The starting design is a 117-residue nanobody (VHH) modelled against bacterial 7,8-dihydroneopterin aldolase, an enzyme of folate biosynthesis. Nothing here has been assayed: all structures and effects on binding are computed.

Target sequence: MDKIVIKGVEFYAFHGVLPEEKALGQKFILDLELGIDLRDAGRSDDLSKTVSYKEVLDFTEEIVTKNRFDLIEALAEEVAGGILNKFSLIKEVMVRVHKPGAPLRQKLSDVYVEVKRGR

Starting nanobody: QVQLQESGGGLVQPGGSLRLSCAASGSSISNAIMGWYRQAPGKQRELVAAIFSQGFRYYADSVKGRFTISRDNAKNTVYLQMNSLKPEDTAVYYCTAFFRGRGTDYWGQGTQVTVSS

This is the structural model for those sequences.
């Protein structure tokens, strides 16, 4: 399936199980892949045949910054469900949520979860 | 089997109010994204309001300040309070649900709302 890809969008939010995460917040990085047939939009140059990635990002920002989850798995599910709920032209979505500041004793470059949802 | 049943639609004069209900069965709505779509004749379906599992509410610009979405998890029911209704609000209203972990949406059969003099 054709897709629109949005990579590396950053939000500051308060997800996490630890009290300091809930109080201080941290950076979260999202990658989105939006499964949508792009043939009609590409042929006609008609905005109504596709989805605005600005609108998707604005909506995603509201989900990410106006909710607080203990788990980034739950955040990823809620973003995926929200996008599918709002944007009927999107048939599949992949959401990857990175938590680079995760408070772990091990040193690592990144930790993320990835979910794929469709209809 | 998940089912969504809308009620509360009808005919109302401009400026009036209606309250839509959506009763869910087959799964708990406590972790679901619940929403209301509407479709007027000849128009595309549009998301009117949604309520997320933690209580965040989304509203389309066209209904902000007039419509309120709410949920009662104990009754497994979501509501749409519609105030200051306008002829432009005339549509079939559909209840929708996205359940965490299922990866698909569920739709009710719809309820007609007609706003006319």
């Amino acid at each position: 399936m054709d897709k629109i890809v949005i990579k590396g969008v950053e939000f500051y939010a308060f997800h996490g199980v630890l009290p300091e995460e809930k109080a201080l917040g941290q950076k979260f990085i999202l990658d989105l892949e939006l499964g949508i047939d792009l043939r009609d939009a590409g042929r006609s140059d008609d905005l109504s045949k596709t989805v605005s990635y600005k609108e998707v990002l604005d909506f995603t920002e509201e989900i990410v910054t106006k909710n607080r989850f203990d788990l980034i798995e739950a955040l990823a599910e809620e973003v995926a469900g929200g996008i599918l709920n709002k944007f009927s032209l999107i048939k599949e979505v992949m959401v990857r949520v990175h938590k680079p500041g995760a408070p772990l004793r091990q040193k690592l470059s990144d930790v993320y979860v990835e979910v794929k949802r469709g209809r | 089997q998940v089912q969504l049943q809308e009620s509360g639609g009808g005919l109302v004069q401009p400026g009036g109010s209606l309250r839509l209900s959506c009763a869910a069965s087959g799964s708990s709505i406590s972790n679901a994204i619940m929403g209301w779509y509407r479709q007027a004749p000849g128009k595309q379906r549009e998301l009117v309001a949604a309520i997320f599992s933690q209580g965040f509410r989304y509203y389309a610009d066209s209904v902000k300040g007039r419509f309120t979405i709410s949920r009662d998890n104990a009754k497994n029911t979501v509501y749409l309070q519609m105030n200051s209704l306008k002829p432009e609000d005339t549509a079939v209203y559909y209840c929708t649900a996205f359940f965490r972990g299922r990866g698909t949406d569920y739709w009710g059969q719809g309820t007609q709302v007609t706003v006319s003099s």

Residues are numbered sequentially along each chain, without an antibody numbering scheme. The nanobody lies across two target helices, one bearing F59, E62, I63 and K66, the other running from E77 to K86. Its F52 bridges them, while I33 and F98 cover the target's G81. In CDR2, S53 and Q54 hydrogen-bond to the target's E78 and R68 backbone, respectively. In CDR3, R100 forms a salt bridge with the target's E78, and D105 with its terminal R119. Each design below is compared with the baseline, the best design up to that point.

## Design 1: Y58->D

Per the model, Y58->D probably boosts affinity for the target. The CDR2 tyrosine rests against the target's F59 and K86 and hydrogen-bonds to the lysine. Aspartate still touches F59 but forms a salt bridge with K86, and this charge pairing plausibly explains the gain. Elsewhere, the binder's G103 gains a backbone hydrogen bond to the target's G118, while Y37 and T96 lose contacts with the target's N85. This design becomes the baseline.

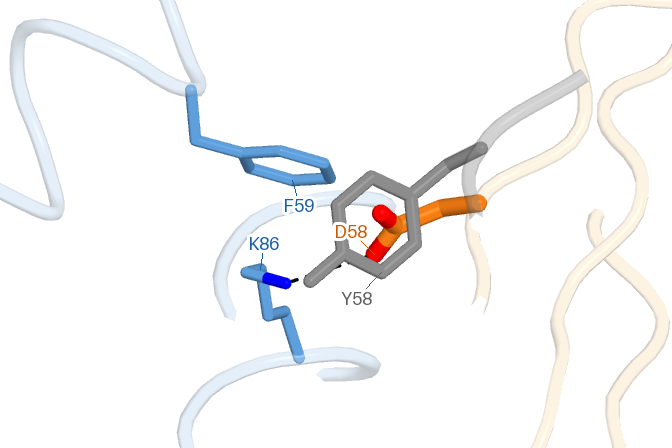
Y58->D beside the target's F59 and K86, with the old side chain gray, the new one orange and target residues blue. Each close-up shows one of several predicted models, with close polar atoms joined by dashes; a bond that most other predictions lack is treated as absent in the text.

## Design 2: I33->S/T104->Q

The thing to know about I33->S/T104->Q is that it is predicted to weaken the interaction greatly. In the baseline, I33 of CDR1 lies against the target's E78, G81 and N85, whereas T104 of CDR3 only grazes G118 and R119. The variant has no reliable pose. Losing isoleucine's nonpolar bulk is a plausible cause, but the two substitutions cannot be separated here.

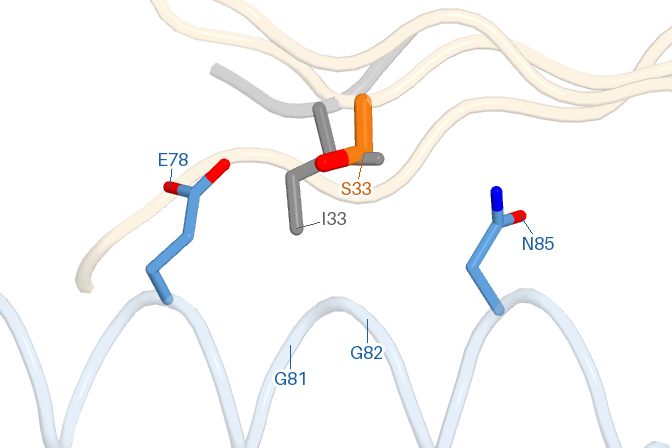
I33->S with the target's E78, G81, G82 and N85.

## Design 3: R57->T/G103->P

If R57->T/G103->P is made, binding is expected to be better. Neither residue at CDR2 position 57 makes lasting contact with the target. In CDR3, proline keeps the backbone hydrogen bond to the target's G118, and neighbouring T104 settles against G118 and R119. The binder's F56 also reaches the target's F59. Proline may steady the loop in a useful shape, although neither substitution is tested alone. Both enter the baseline.

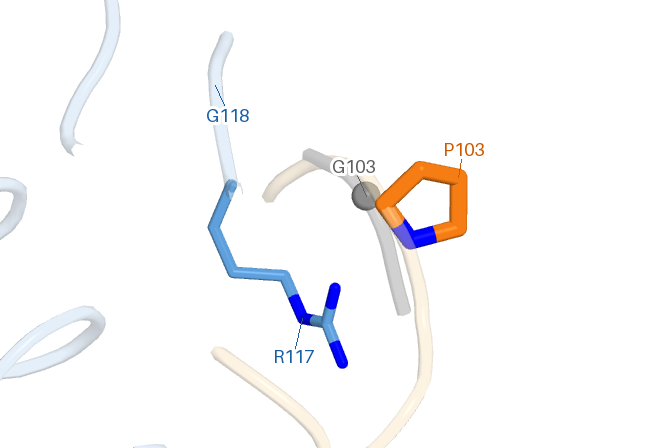
G103->P with the target's R117 and G118.

## Design 4: F98->H

According to the model, F98->H probably lowers affinity sharply. The CDR3 phenylalanine covers the target's G81, L84 and N85; with histidine, the nanobody cannot be placed with confidence. Glycine leaves a helix surface open for a broad nonpolar group, a role that the smaller, more polar imidazole presumably fills poorly.

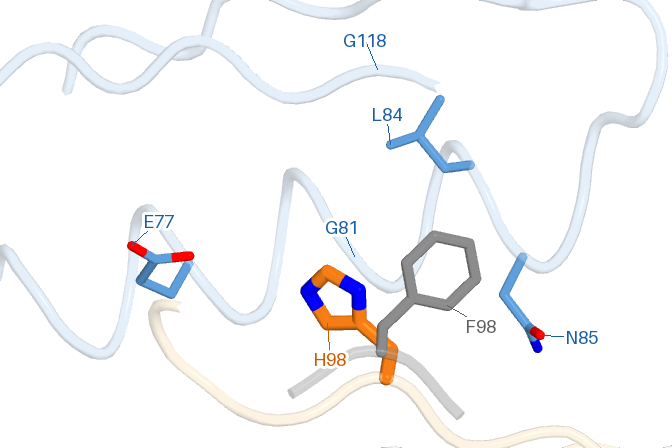
F98->H with the target's E77, G81, L84, N85 and G118.

## Design 5: D58->Y/G101->P

The pair D58->Y/G101->P is predicted to weaken the interaction greatly, and yields no dependable pose. Restoring tyrosine gives up the salt bridge to the target's K86. In CDR3, the G101 backbone hydrogen-bonds to the target's E77, and proline, with no amide hydrogen and little freedom to turn, may be unable to do likewise. Since the starting design holds a pose with Y58, suspicion falls on the proline, though it is not isolated.

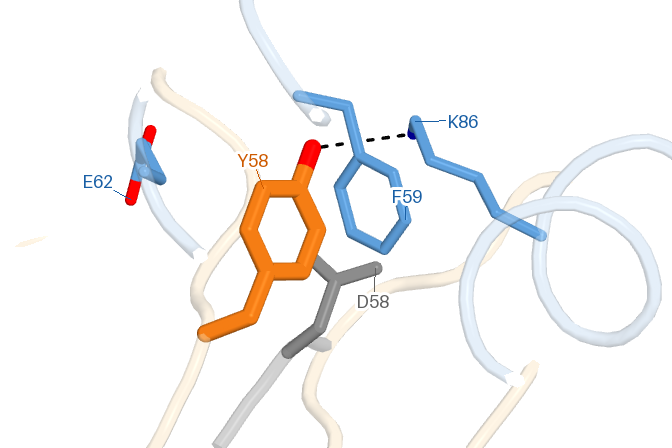
D58->Y with the target's F59, E62 and K86.

## Design 6: T104->S

With T104->S, predicted binding is comparable. Threonine touches the target's G118 and R119, serine only R119, and the binder's Q54 loses contact with the target's N67. The threonine methyl group appears to contribute little, and the baseline keeps T104.

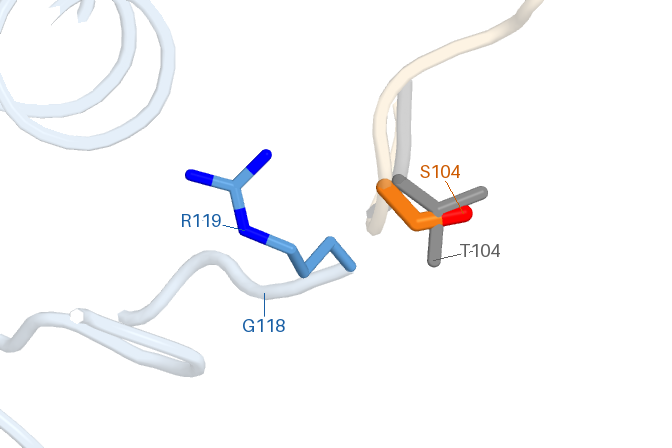
T104->S with the target's G118 and R119.

## Design 7: I33->A

Per the model, I33->A probably reduces affinity by a large margin. No trustworthy pose remains once the side chain covering the target's E78, G81 and N85 is cut back to a methyl group. Alanine is nonpolar, so the likely problem is lost volume, which could also account for design 2.

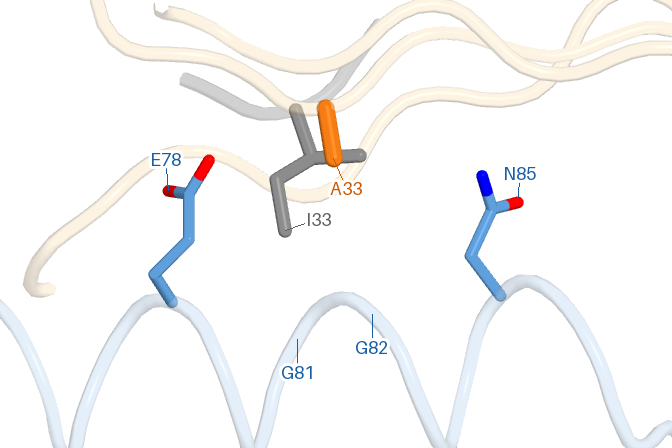
I33->A with the target's E78, G81, G82 and N85.

## Design 8: F56->M

The main point about F56->M is that it greatly strengthens the predicted interaction. The CDR2 phenylalanine lies on the target's F59, E62 and K66. Methionine keeps these contacts and also reaches I63, although the binder's Q54 slips off the target's N67. A flexible, unbranched side chain can probably follow the hollow between these helical residues more closely than a rigid ring. M56 joins the baseline.

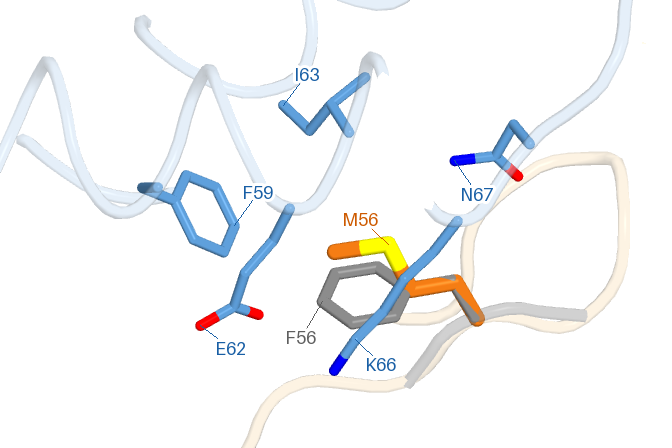
F56->M with the target's F59, E62, I63, K66 and N67.

## Design 9: G35->K/F98->H

If G35->K/F98->H is made, binding is likely to be much poorer, by the model's estimate. Lysine in CDR1 lies against and hydrogen-bonds to the target's N85, which glycine only brushes. Histidine, however, leaves the target's L84 and N85 and scarcely meets G81. The binder's Y37, L47 and G101 also lose contacts with the target's N85, K86 and E77, respectively. Design 4 suggests that histidine is enough to explain the decline, leaving the lysine's own effect unknown.

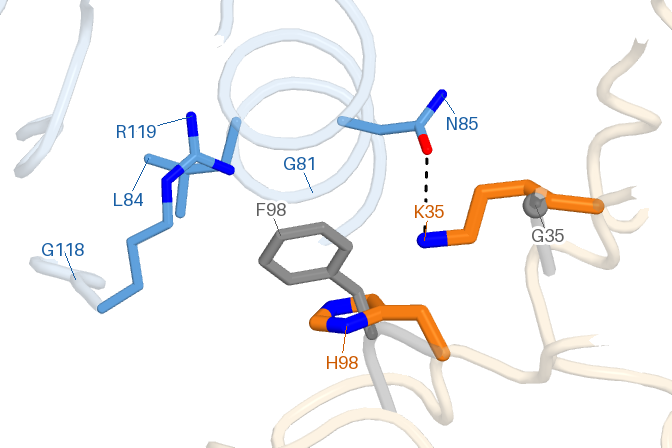
G35->K/F98->H with the target's G81, L84, N85, G118 and R119.

## Design 10: F52->S

In the model, F52->S probably lowers affinity severely, and no reliable complex emerges. The CDR2 phenylalanine spans the target's F59 and I63 on one helix and E78 and G82 on the other. A small, polar serine would be expected to leave this largely nonpolar groove unfilled.

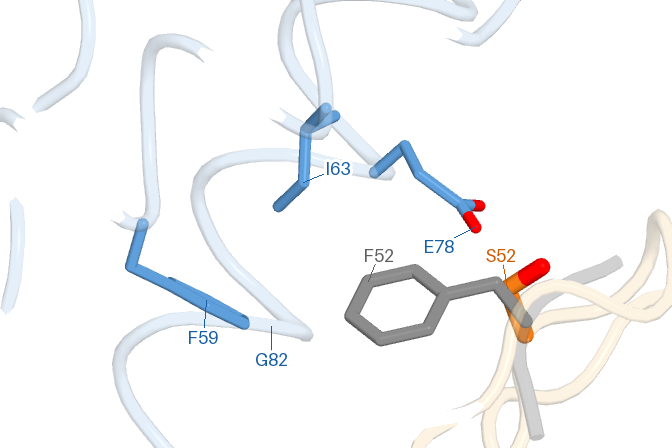
F52->S with the target's F59, I63, E78 and G82.

## Design 11: M56->Y/F98->Y

Together, M56->Y/F98->Y is predicted to weaken the interaction greatly. Y56 retains the target's E62, I63 and K66 but loses F59, while Y98 keeps G81 and loses L84 and N85. The binder's T104 also leaves the target's G118. Both tyrosines seem to fit less closely than the residues they replace, and the cost cannot be divided between them.

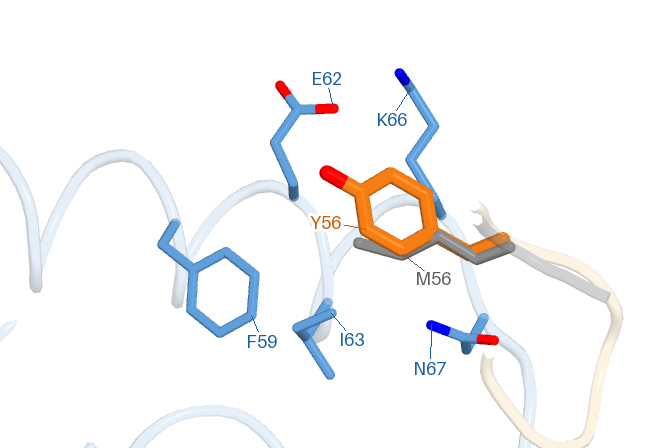
M56->Y with the target's F59, E62, I63, K66 and N67.

## Design 12: D58->Q

If D58->Q is made, binding is expected to be poorer. Glutamine still touches the target's F59 but cannot form the salt bridge with K86. The binder's L47 and M56 also lose contact with the target's K86 and F59, respectively. Both neutral residues tried here, tyrosine and glutamine, trail aspartate, which suggests that the negative charge matters.

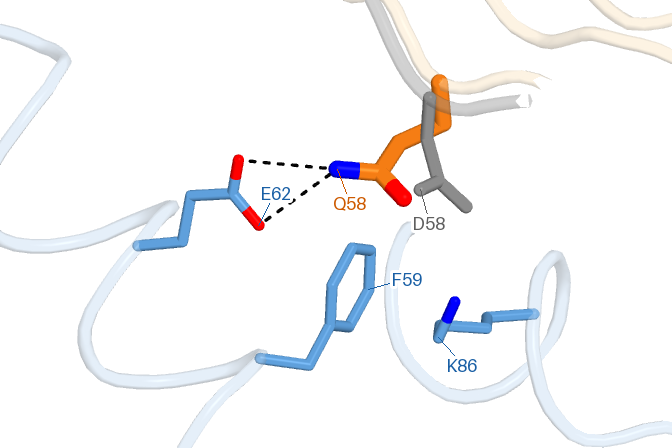
D58->Q with the target's F59, E62 and K86.

## Design 13: F98->Q

Per the model, F98->Q probably lowers affinity. Glutamine touches the target's G81 and hydrogen-bonds to its backbone, but gives up L84 and N85. Further along CDR3, P103 and T104 lose their hold on the target's G118 and R119. The new hydrogen bond apparently cannot replace broad nonpolar coverage, though the predicted loss is milder than with histidine.

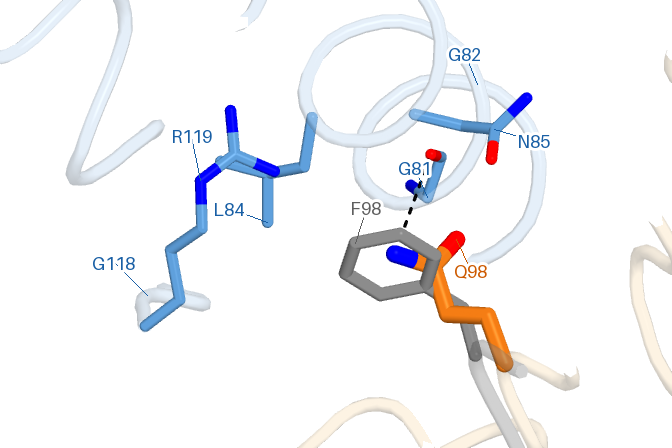
F98->Q with the target's G81, G82, L84, N85, G118 and R119.

## Design 14: G35->V

The notable thing about G35->V is that it leaves the predicted interaction about the same. Valine rests on the target's N85, which glycine hardly reaches. The binder's Y37 and L47 gain contacts with that asparagine, and R100 with the target's A74. In exchange, L47, F98 and P103 lose contacts with the target's K86, N85 and G118, respectively. These shifts seem to cancel, and the baseline keeps glycine.

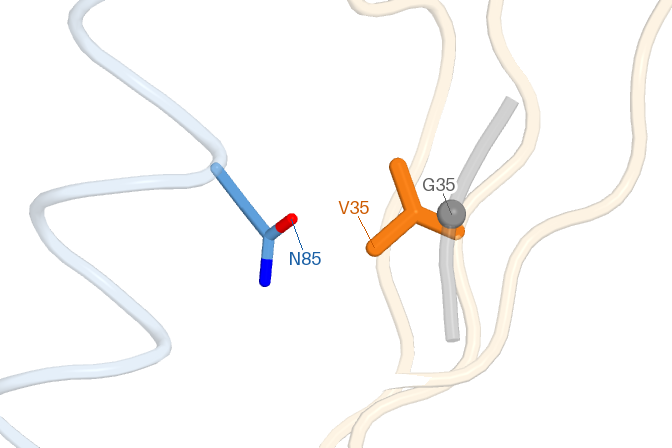
G35->V with the target's N85.

## Design 15: I33->V/R100->L

With I33->V/R100->L, binding is predicted to be much poorer. Valine preserves isoleucine's contacts with the target's E78, G81 and N85. Leucine in CDR3 keeps the target's E77 but loses F69 and the salt bridge to E78. The binder's T104 trades its packing on the target's G118 and R119 for a hydrogen bond to the G118 backbone. Removing a positive charge beside two glutamates is the likelier cause, but the smaller valine may contribute.

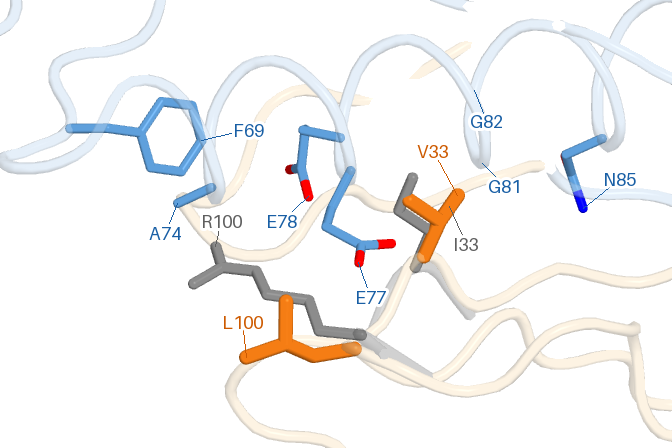
I33->V/R100->L with the target's F69, A74, E77, E78, G81, G82 and N85.

## Design 16: F52->R

The model indicates that F52->R probably reduces affinity sharply, and it finds no convincing pose. Arginine is large and might in principle pair with the target's E78, but it would put a charge where phenylalanine meets F59, I63 and G82. Taken with serine, this suggests that the groove needs both bulk and nonpolar character.

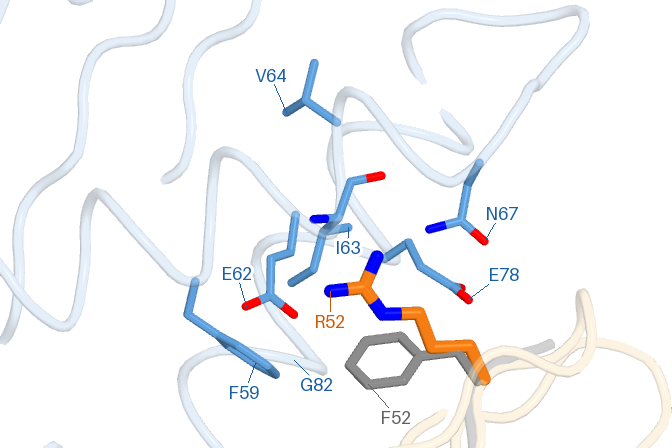
F52->R laid onto the baseline's pose, with the target's F59, E62, I63, V64, N67, E78 and G82.

## Design 17: F52->Y/F98->M

The combination F52->Y/F98->M is predicted to weaken the interaction. Tyrosine keeps the target's F59, E78 and G82 but loses I63, while methionine retains G81, L84 and N85. The binder's D58 leaves the target's F59, and P103 and T104 leave G118, although Q54 regains N67. These conservative replacements preserve much of the packing, which may limit the loss, but neither can be assigned the blame.

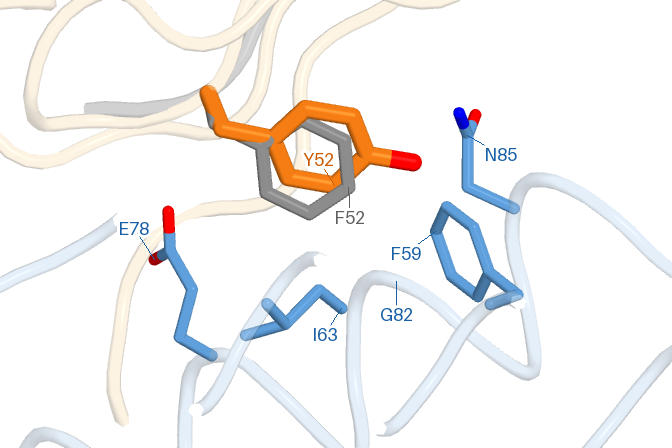
F52->Y with the target's F59, I63, E78, G82 and N85.

## Design 18: N31->D

If N31->D is made, the model expects comparable binding. Asparagine and aspartate at this CDR1 position both only skim the target's E78, so the added negative charge is probably too peripheral to matter. The baseline is unchanged.

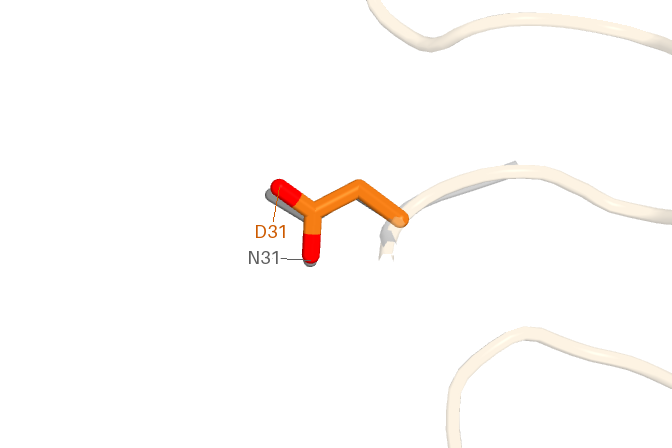
N31->D, with no target residue close enough to be drawn.

## Design 19: D105->E

Per the model, D105->E probably does not alter affinity appreciably. Either acid lies against the target's R119 and forms a salt bridge with it. A flexible terminal arginine can presumably accommodate the extra methylene group. The baseline keeps D105.

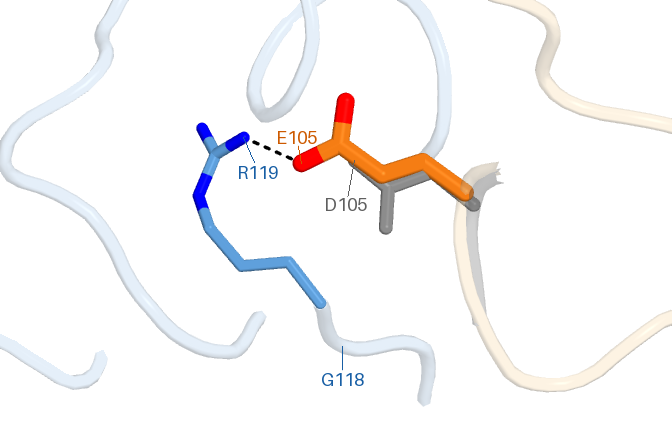
D105->E with the target's G118 and R119.

## The resulting design and what the target favors

The best design overall is design 8, which carries F56->M/R57->T/Y58->D/G103->P. Its interface is modelled with confidence, and it is predicted to bind far better than the starting nanobody.

Final sequence: QVQLQESGGGLVQPGGSLRLSCAASGSSISNAIMGWYRQAPGKQRELVAAIFSQGMTDYADSVKGRFTISRDNAKNTVYLQMNSLKPEDTAVYYCTAFFRGRPTDYWGQGTQVTVSS

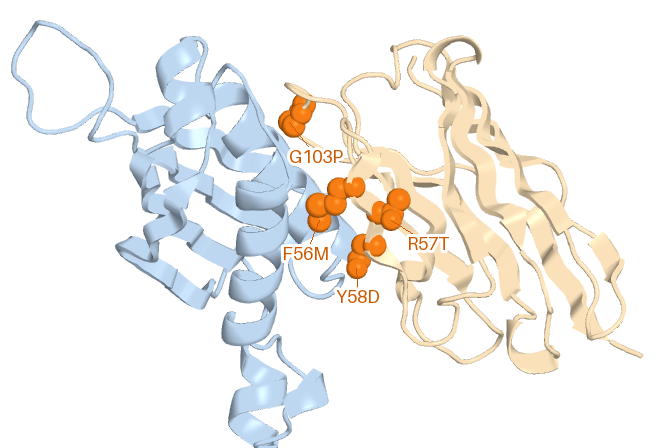
The whole final complex, with the target pale blue, the binder pale orange and side chains that differ from the start as orange spheres.

The predictions favor a nonpolar core fitted to the two target helices. The binder's F52 fills the groove lined by the target's F59, I63 and G82, while its I33 and F98 cover the surface around G81. At position 56, flexible methionine is preferred to phenylalanine along the target's F59, E62, I63 and K66.

Around this core, the predictions favor complementary charges: aspartate at binder position 58 for the target's K86, either acid at 105 for R119 and, less certainly, arginine at 100 for E78. In CDR3, they support keeping G101 and adopting P103, the latter only as tested alongside T57. Binder positions 31, 35 and 104 tolerate aspartate, valine and serine, respectively, without predicted gain. The changes to avoid are shrinking I33, placing polar or charged side chains at 52 or 98, and removing the charge at 58, even when the replacement offers a new hydrogen bond, as glutamine does at 98.